Researcher: The target is a DUF721 domain-containing protein from an Armatimonadota bacterium, and the binder is a nanobody, numbered sequentially rather than by an antibody scheme.

Target: MKRIHDLLSGVFEDQDVLKAVRAQIVMKNWSQIVGDMVATHSEPDRYDRGTLWIAATGTAWAQEIRMQEELILNRLNEAADEPNLFEKIRVGVRKTRR

Starting nanobody: QVQLQESGGGLVQAGGSLRLSCAASGSTSSIVVTGWYRQAPGKEREQVAGIVSGGATGYADSVKGRFTISRDNDTVYLQMNSLKPEDTAVYYCAALAVVPGYIHELADYWGQGTQVTVSS

In silico complex, binder last:
């Protein structure tokens, strides 16, 4: 995360926007952070002011991910090198599967 | 890898409008931020606007209220209204993308640039 702080220009001066950038970097590395099993059955959907929405591939995996909330949040915040960037998760089920 | 193609530049009178487009192709799902930069002759390149893949936007003070950045799928737009002669520059689209396997590294990709000229 040090490089993102060095690379950002003055156009992203709002703290909420800077948090969104850092959150997106973490979200784009989802599988590396949460592990293959969780990543195969889920994807991050969006981030807003500390809340991460996650789409899971079924009700069983949605419940599993919800039960792991503390672990997942800790991994995400450690990867971001920023405590409390992610504060909570909300998990839904993917509506359509390909 | 990400490839960026700008379009929409040209000559316009002061007070007029232009819309720049930046079409991204390749590994576009890796993009975290897309932005517009400009460089006028004899000046350093400056960031004009940026949009995060999640939708958040930011603007340089010199263009706030006049320029709007937006995204539709893999195309990012810069709507430029109330143009002034000092907006004359080569405008570049740039994207910052994650590097797979390197969570702390970003790669930057640049378009070729499109000339915007605002006449009095």
């Amino acid at each position: 995360m040090k490089r993102i702080h060095d690379l950002l220009s003055g156009v992203f001066e709002d703290q909420d926007v800077l948090k969104a950038v850092r959150a997106q970097i973490v979200m784009k590395n989802w599988s590396q952070i949460v592990g293959d099993m969780v990543a195969t059955h889920s994807e991050p959907d969006r981030y807003d002011r500390g809340t991460l929405w996650i789409a899971a591939t079924g009700t069983a995996w949605a419940q599993e991910i919800r039960m792991q909330e503390e672990l997942i949040l800790n991994r995400l915040n450690e990867a971001a090198d920023e405590p409390n960037l992610f504060e909570k998760i909300r998990v839904g089920v993917r509506k359509t599967r390909r | 890898q990400v490839q960026l193609q700008e379009s929409g530049g040209g000559l316009v009178q002061a007070g007029g409008s232009l819309r720049l487009s930046c079409a991204a192709s390749g590994s576009t799902s890796s993009i975290v931020v897309t932005g517009w930069y400009r460089q006028a002759p004899g000046k350093e390149r400056e960031q004009v606007a940026g949009i995060v893949s999640g939708g958040a936007t930011g603007y340089a003070d010199s263009v706030k209220g006049r320029f709007t950045i937006s995204r539709d799928n893999d195309t990012v737009y810069l709507q430029m209204n109330s143009l002034k002669p000092e907006d004359t520059a080569v405008y570049y689209c740039a994207a910052l993308a994650v590097v797979p396997g390197y969570i702390h590294e970003l790669a930057d990709y640049w378009g070729q640039g499109t000339q915007v000229t605002v006449s009095s």

How does it sit?

Modeller: Every structure and binding effect here is a model prediction, not an experimental finding. In CDR1, V32 touches target I25, V33 meets target F12 and V21, and S29 makes a backbone hydrogen bond to target K28. CDR2 lies against target F12, V17, V21 and Q24, while framework Q47 reaches target V11. CDR3 contacts both the target's N-terminus and its helical residues I25, K28, N29, I33 and A79.

Researcher: The first trial swaps G58A in CDR2. What does that do to target engagement?

Modeller: Engagement is predicted to strengthen. Glycine only grazes target V11 and F12, whereas alanine rests against both, although binder A56 loses target V17. The added methyl probably fills a small hydrophobic gap. This becomes the baseline, the best design so far, on which further swaps are made.

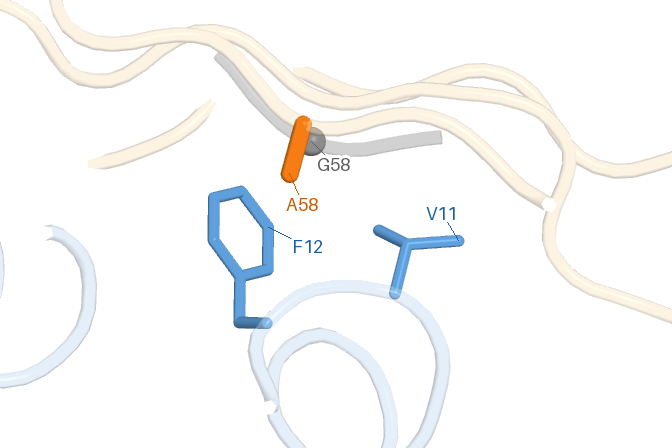
G58A beside target V11 and F12, with the old side chain gray, the new one orange and target residues blue. In every panel, a dashed line is a polar contact in that particular model; some don't hold up in repeat predictions, and the text doesn't count them.

Researcher: With V32K and V33L in CDR1 and S53Y in CDR2, would it hold more firmly?

Modeller: No, far less firmly in the prediction, with no reliable placement on the target. In the baseline, V32 touches target I25 and K28, V33 meets target L8, F12 and V21, and S53 hydrogen-bonds to target Q24. Added charge and bulk may disrupt this mostly nonpolar patch, but the swaps can't be judged separately.

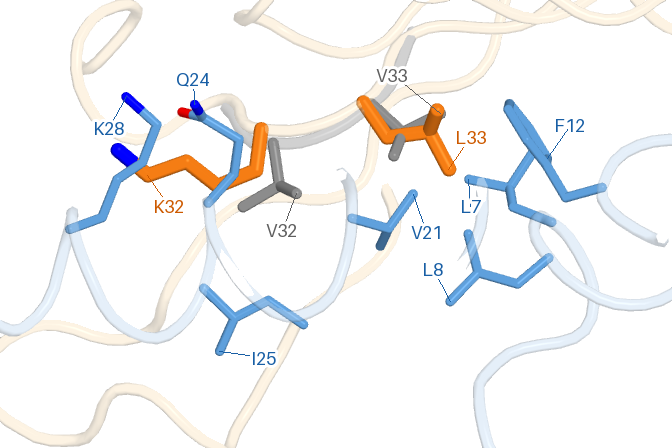
V32K and V33L laid onto the earlier pose, near target L8, F12, V21, I25 and K28.

Researcher: Hypothetically, would A58F, plus L96Y and G101S in CDR3, make binding worse or better?

Modeller: Worse, as modelled. F58 trades target V11 and F12 for V17, and Y96 keeps target L7 but loses L8. S101, like glycine, just brushes target Q32. CDR3 gains N-terminal contacts, but framework Y37 and Q47 lose their hydrogen bonds to target L7's backbone. The rings may be too bulky.

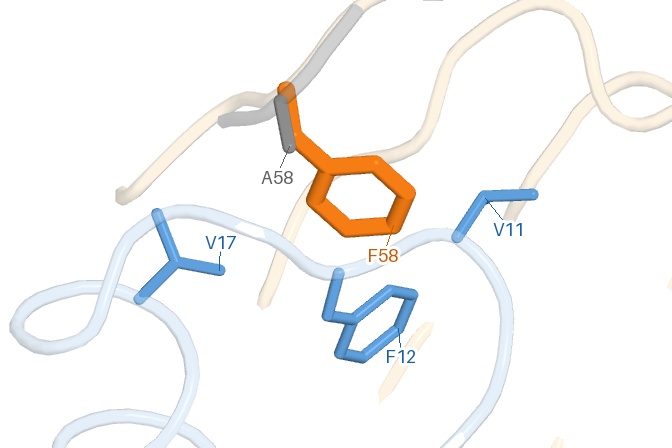
A58F with target V11, F12 and V17.

Researcher: Is V33I on its own bad news for binding?

Modeller: No, good news: predicted binding rises. I33 keeps target L8 and V21 but gives up F12, and A58 loses target V11. Meanwhile binder Q47 picks up target F12, A60 reaches V11, and D108 reaches L7. The slightly larger side chain seems to reseat the interface favorably. The baseline now includes I33.

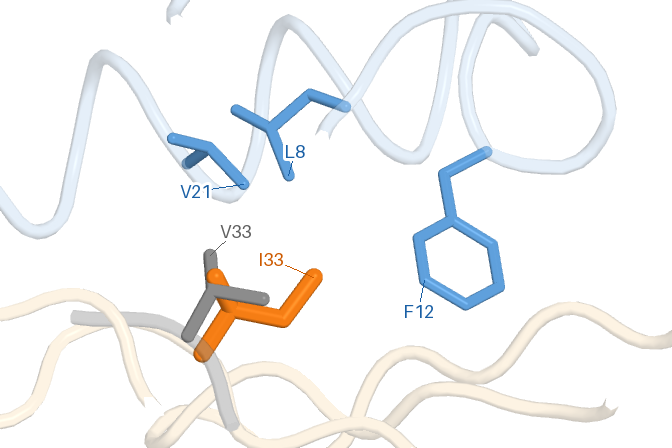
V33I among target L8, F12 and V21.

Researcher: Does combining I31D in CDR1 with L96M and I103R reduce binding?

Modeller: Yes, a large drop is predicted. I103 nestles against target N29, I33 and A79, whereas arginine finds no lasting contact. M96 keeps target L7 but exchanges H5 and L8 for I4. Position 31 skims target K28 either way. Charge at a largely nonpolar spot makes R103 a suspect, though it isn't isolated.

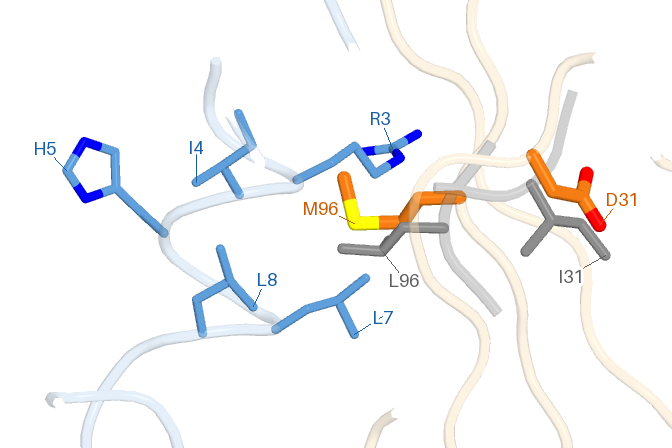
L96M and I31D, with target I4, H5, L7 and L8.

Researcher: What follows for engagement from S53A together with V99I and D108E in CDR3?

Modeller: Probably stronger engagement. A53 replaces serine's hydrogen bond to target Q24 with nonpolar contact. Position 99 has no steady partner before or after, and E108 touches target H5 and L7 just as aspartate does. These contacts don't reveal which swap helps, and all three enter the baseline.

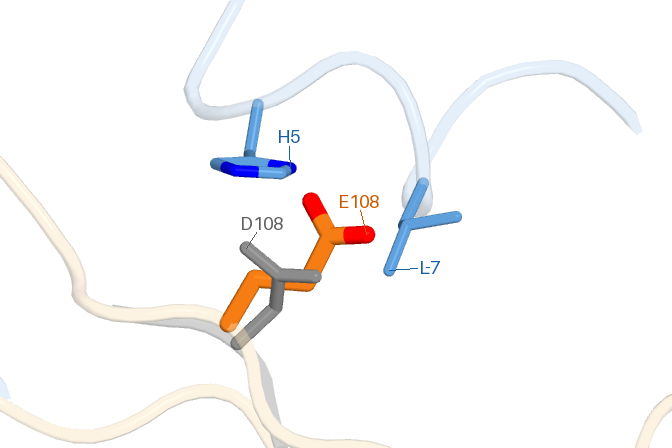
D108E next to target H5 and L7.

Researcher: Would V52G in CDR2 give a firmer hold?

Modeller: No, the computed hold is weaker. Valine lies against target A20 and V21, and glycine has no side chain to cover that hydrophobic stretch of helix. Binder A56 gains target V17, but E108 loses target H5.

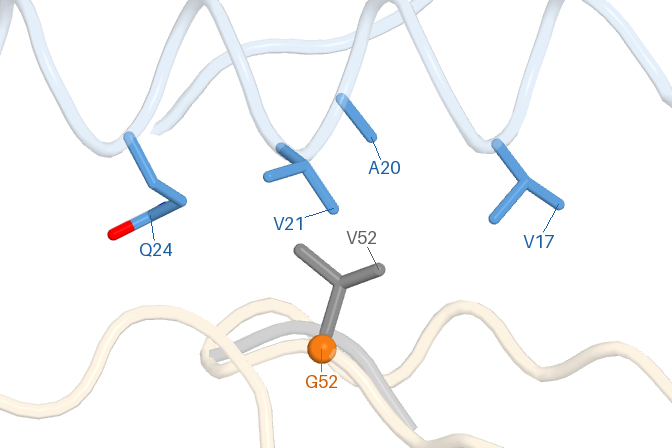
V52G facing target V17, A20, V21 and Q24.

Researcher: Would S29Q, L96S and E108L make it better or worse?

Modeller: Predicted binding is worse. Q29 keeps the backbone hydrogen bond to target K28, and L108 keeps target L7 while trading H5 for K2. Where L96 covers target H5, L7 and L8, serine scarcely reaches L7, and binder Y37 and W110 lose that residue too. Thinner hydrophobic cover there is a plausible cause.

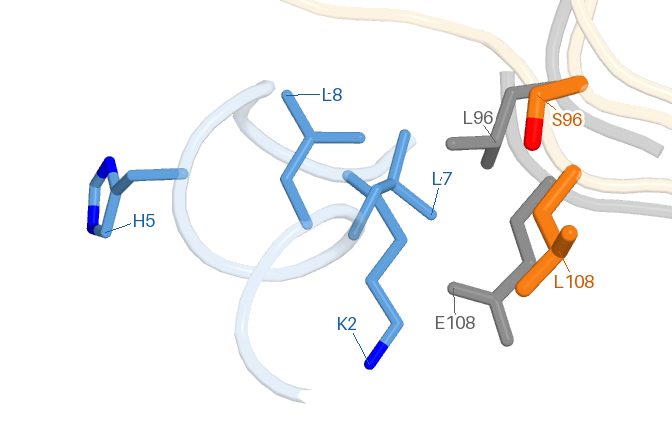
L96S and E108L near target K2, H5, L7 and L8.

Researcher: Are S30V, A58T and G101D bad news?

Modeller: Yes, predicted binding suffers badly, and no dependable pose emerges. In the baseline, A58 touches target F12, while S30 only grazes target K28, and G101 grazes N29 and Q32. Threonine might crowd F12, or losing glycine might strain CDR3, but neither idea is isolated.

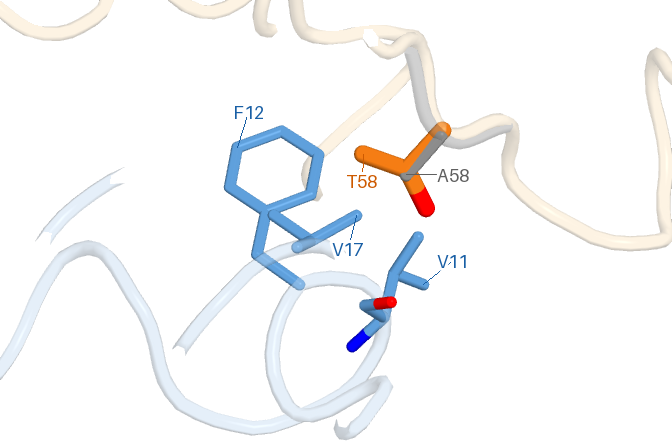
A58T laid onto the earlier pose, beside target V11, F12 and V17.

Researcher: Does A58Y alone reduce binding?

Modeller: Yes, in the model it does. Like phenylalanine earlier, tyrosine leaves target F12 for V17. Binder I33 loses target V21, and Q47 loses both F12 and its hydrogen bond to L7. New N-terminal contacts don't compensate. The site appears to fit a methyl better than a ring.

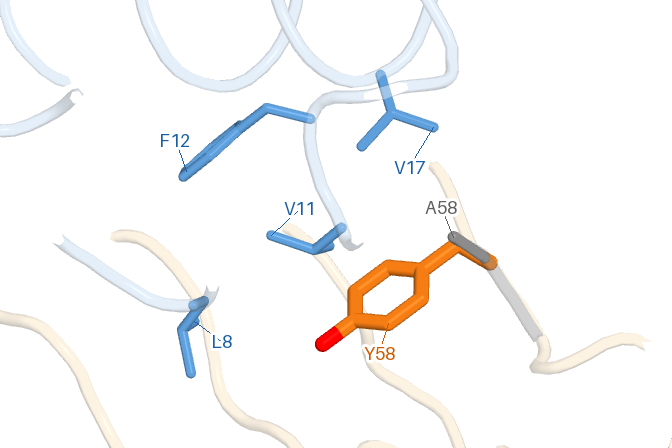
A58Y with target L8, V11, F12 and V17.

Researcher: What do you expect from Y102H in CDR3?

Modeller: Probably no change in engagement. Tyrosine just brushes target N29 and histidine just brushes Q32, so little is lost or gained. The baseline keeps tyrosine.

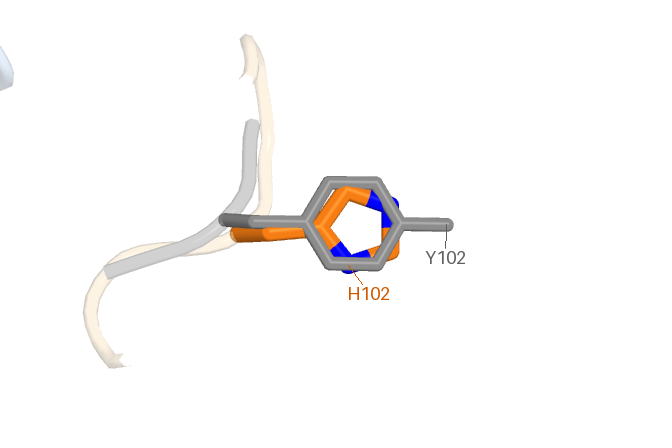
Y102H, with no target residue near enough to draw.

Researcher: With V32I, L96Y and L106H, would it grip more firmly?

Modeller: No, the predicted grip is far weaker. V32 spans target V21, Q24, I25 and K28, but isoleucine retains only I25. Y96 keeps only target L7, and H106 leaves target I25 for I4. Binder V98 also loses I25, and Y37 loses L7. Together the swaps seem to spoil the fit on both helix and N-terminal segment.

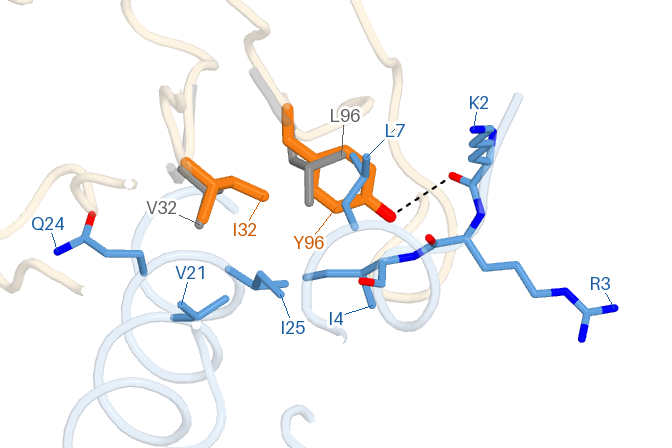
V32I and L96Y, with target I4, L7, V21, Q24 and I25.

Researcher: Would A53G be better or worse?

Modeller: Far worse, by prediction. Alanine's contact with target Q24 dwindles to a graze. Further off, Y37 and Q47 lose their hydrogen bonds to target L7, while CDR3 gains target M1 and K2. Removing the methyl may loosen CDR2 and shift the whole pose.

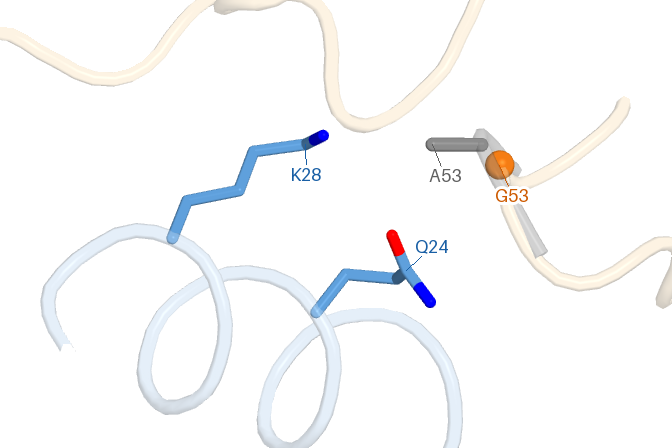
A53G beside target Q24 and K28.

Researcher: Is Y102L bad news?

Modeller: No, the prediction is neutral. Leucine makes no steady contact, but tyrosine's touch on target N29 is marginal anyway. The baseline stands.

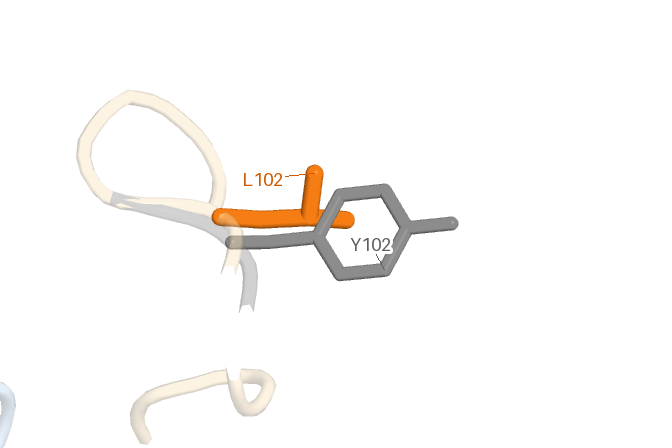
Y102L, with no target residue within drawing range.

Researcher: Does Y102T reduce binding?

Modeller: No, modelled binding holds about level. The smaller threonine skims target N29 as tyrosine does, suggesting the ring contributes little. It isn't carried forward.

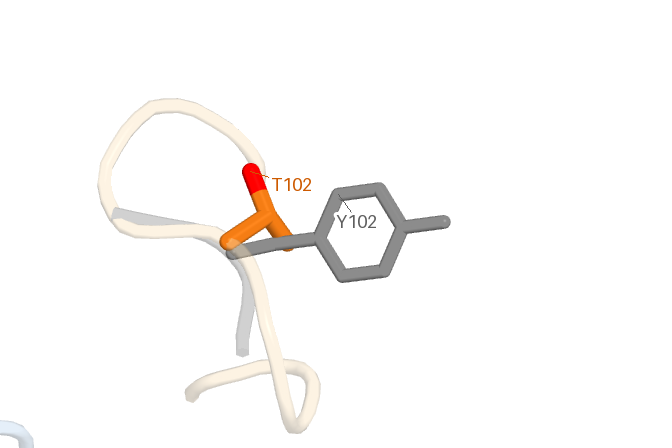
Y102T, with no target residue close enough to show.

Researcher: And how does Y102R affect engagement?

Modeller: Expect about the same engagement. Arginine only grazes target Q32 instead of N29, so its charge apparently finds no partner. Y102 stays.

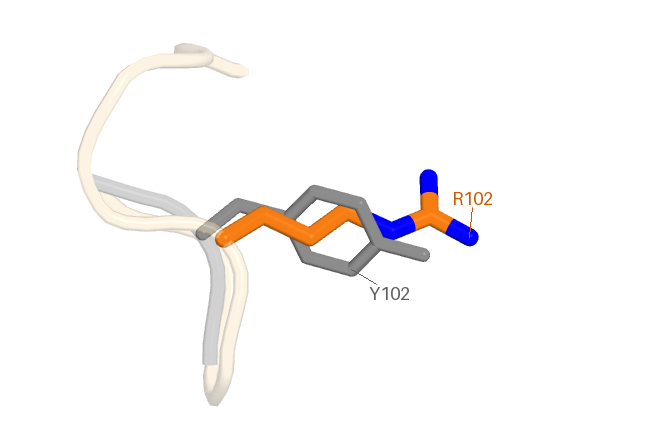
Y102R, without any target residue near enough to appear.

Researcher: Would L96P hold the target more firmly?

Modeller: No, less firmly in the model. Proline keeps target L7 but loses H5 and L8. Binder L106 gains L7, yet Y37 and Q47 lose their hydrogen bonds to its backbone. Proline lacks leucine's reach and may also distort the base of CDR3.

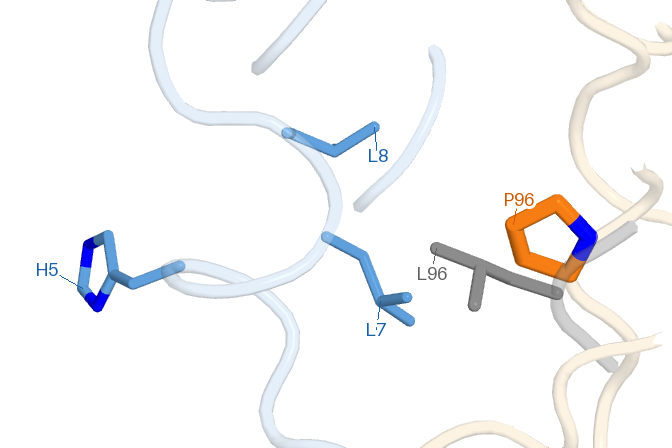
L96P against target H5, L7 and L8.

Researcher: Would S30R, V52L and Y102E make it worse or better?

Modeller: Much worse, as computed. L52 keeps target V21 but shifts from A20 to F12, while binder Q47 loses F12 and its hydrogen bond to target S9. R30 loses serine's faint touch on target K28, and E102 still grazes N29. Leucine may be too large here, though the other swaps could contribute.

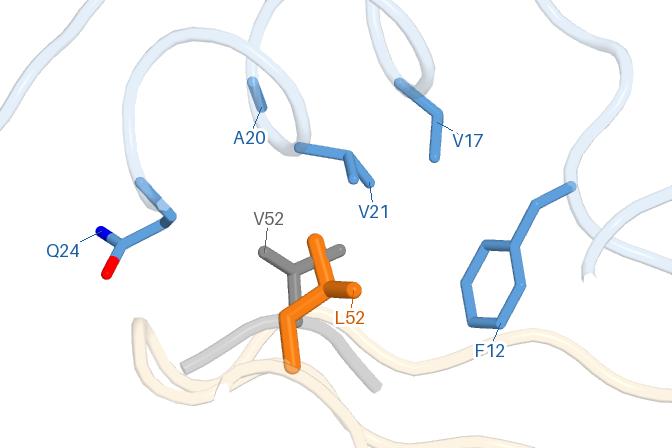
V52L among target F12, V17, A20, V21 and Q24.

Researcher: Which design comes out best overall?

Modeller: The baseline carrying V33I, S53A, G58A, V99I and D108E. It is predicted to bind far better than the start, with a confidently modelled interface.

Final nanobody: QVQLQESGGGLVQAGGSLRLSCAASGSTSSIVITGWYRQAPGKEREQVAGIVAGGATAYADSVKGRFTISRDNDTVYLQMNSLKPEDTAVYYCAALAVIPGYIHELAEYWGQGTQVTVSS

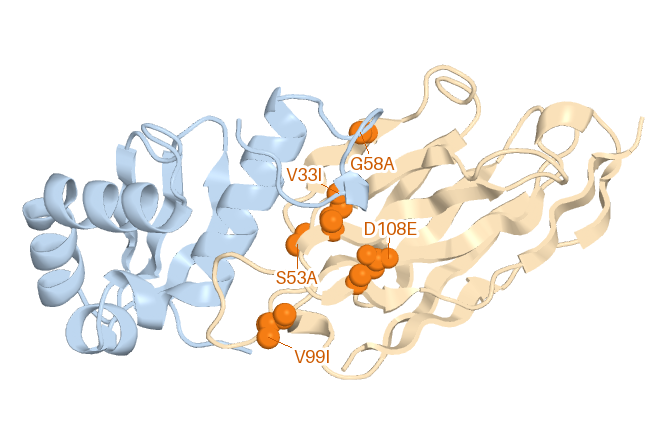
The final complex, with the target pale blue, the binder pale orange and side chains that differ from the start as orange spheres.

Researcher: So what does this target want from a binder?

Modeller: The predictions favor closely fitted nonpolar side chains. Along the target helix, that means valine at binder positions 32 and 52, isoleucine at 33 and alanine at 53. V98 and L106 cover target I25, and I103 meets target N29, I33 and A79.

Nearer the target's N-terminus, they favor leucine at binder 96 against H5, L7 and L8, and alanine at 58 against F12. E108 and framework Y37 and W110 surround target L7, while Y37 and Q47 hydrogen-bond to the target backbone. Several weaker designs lose those bonds, even while gaining contacts at the target's very tip.

Avoid glycine at binder 52 or 53, aromatic rings at 58 and proline at 96. Charge at 32 or 103 is suspect, though seen only alongside other swaps. Position 102 tolerates varied chemistry, with no predicted gain.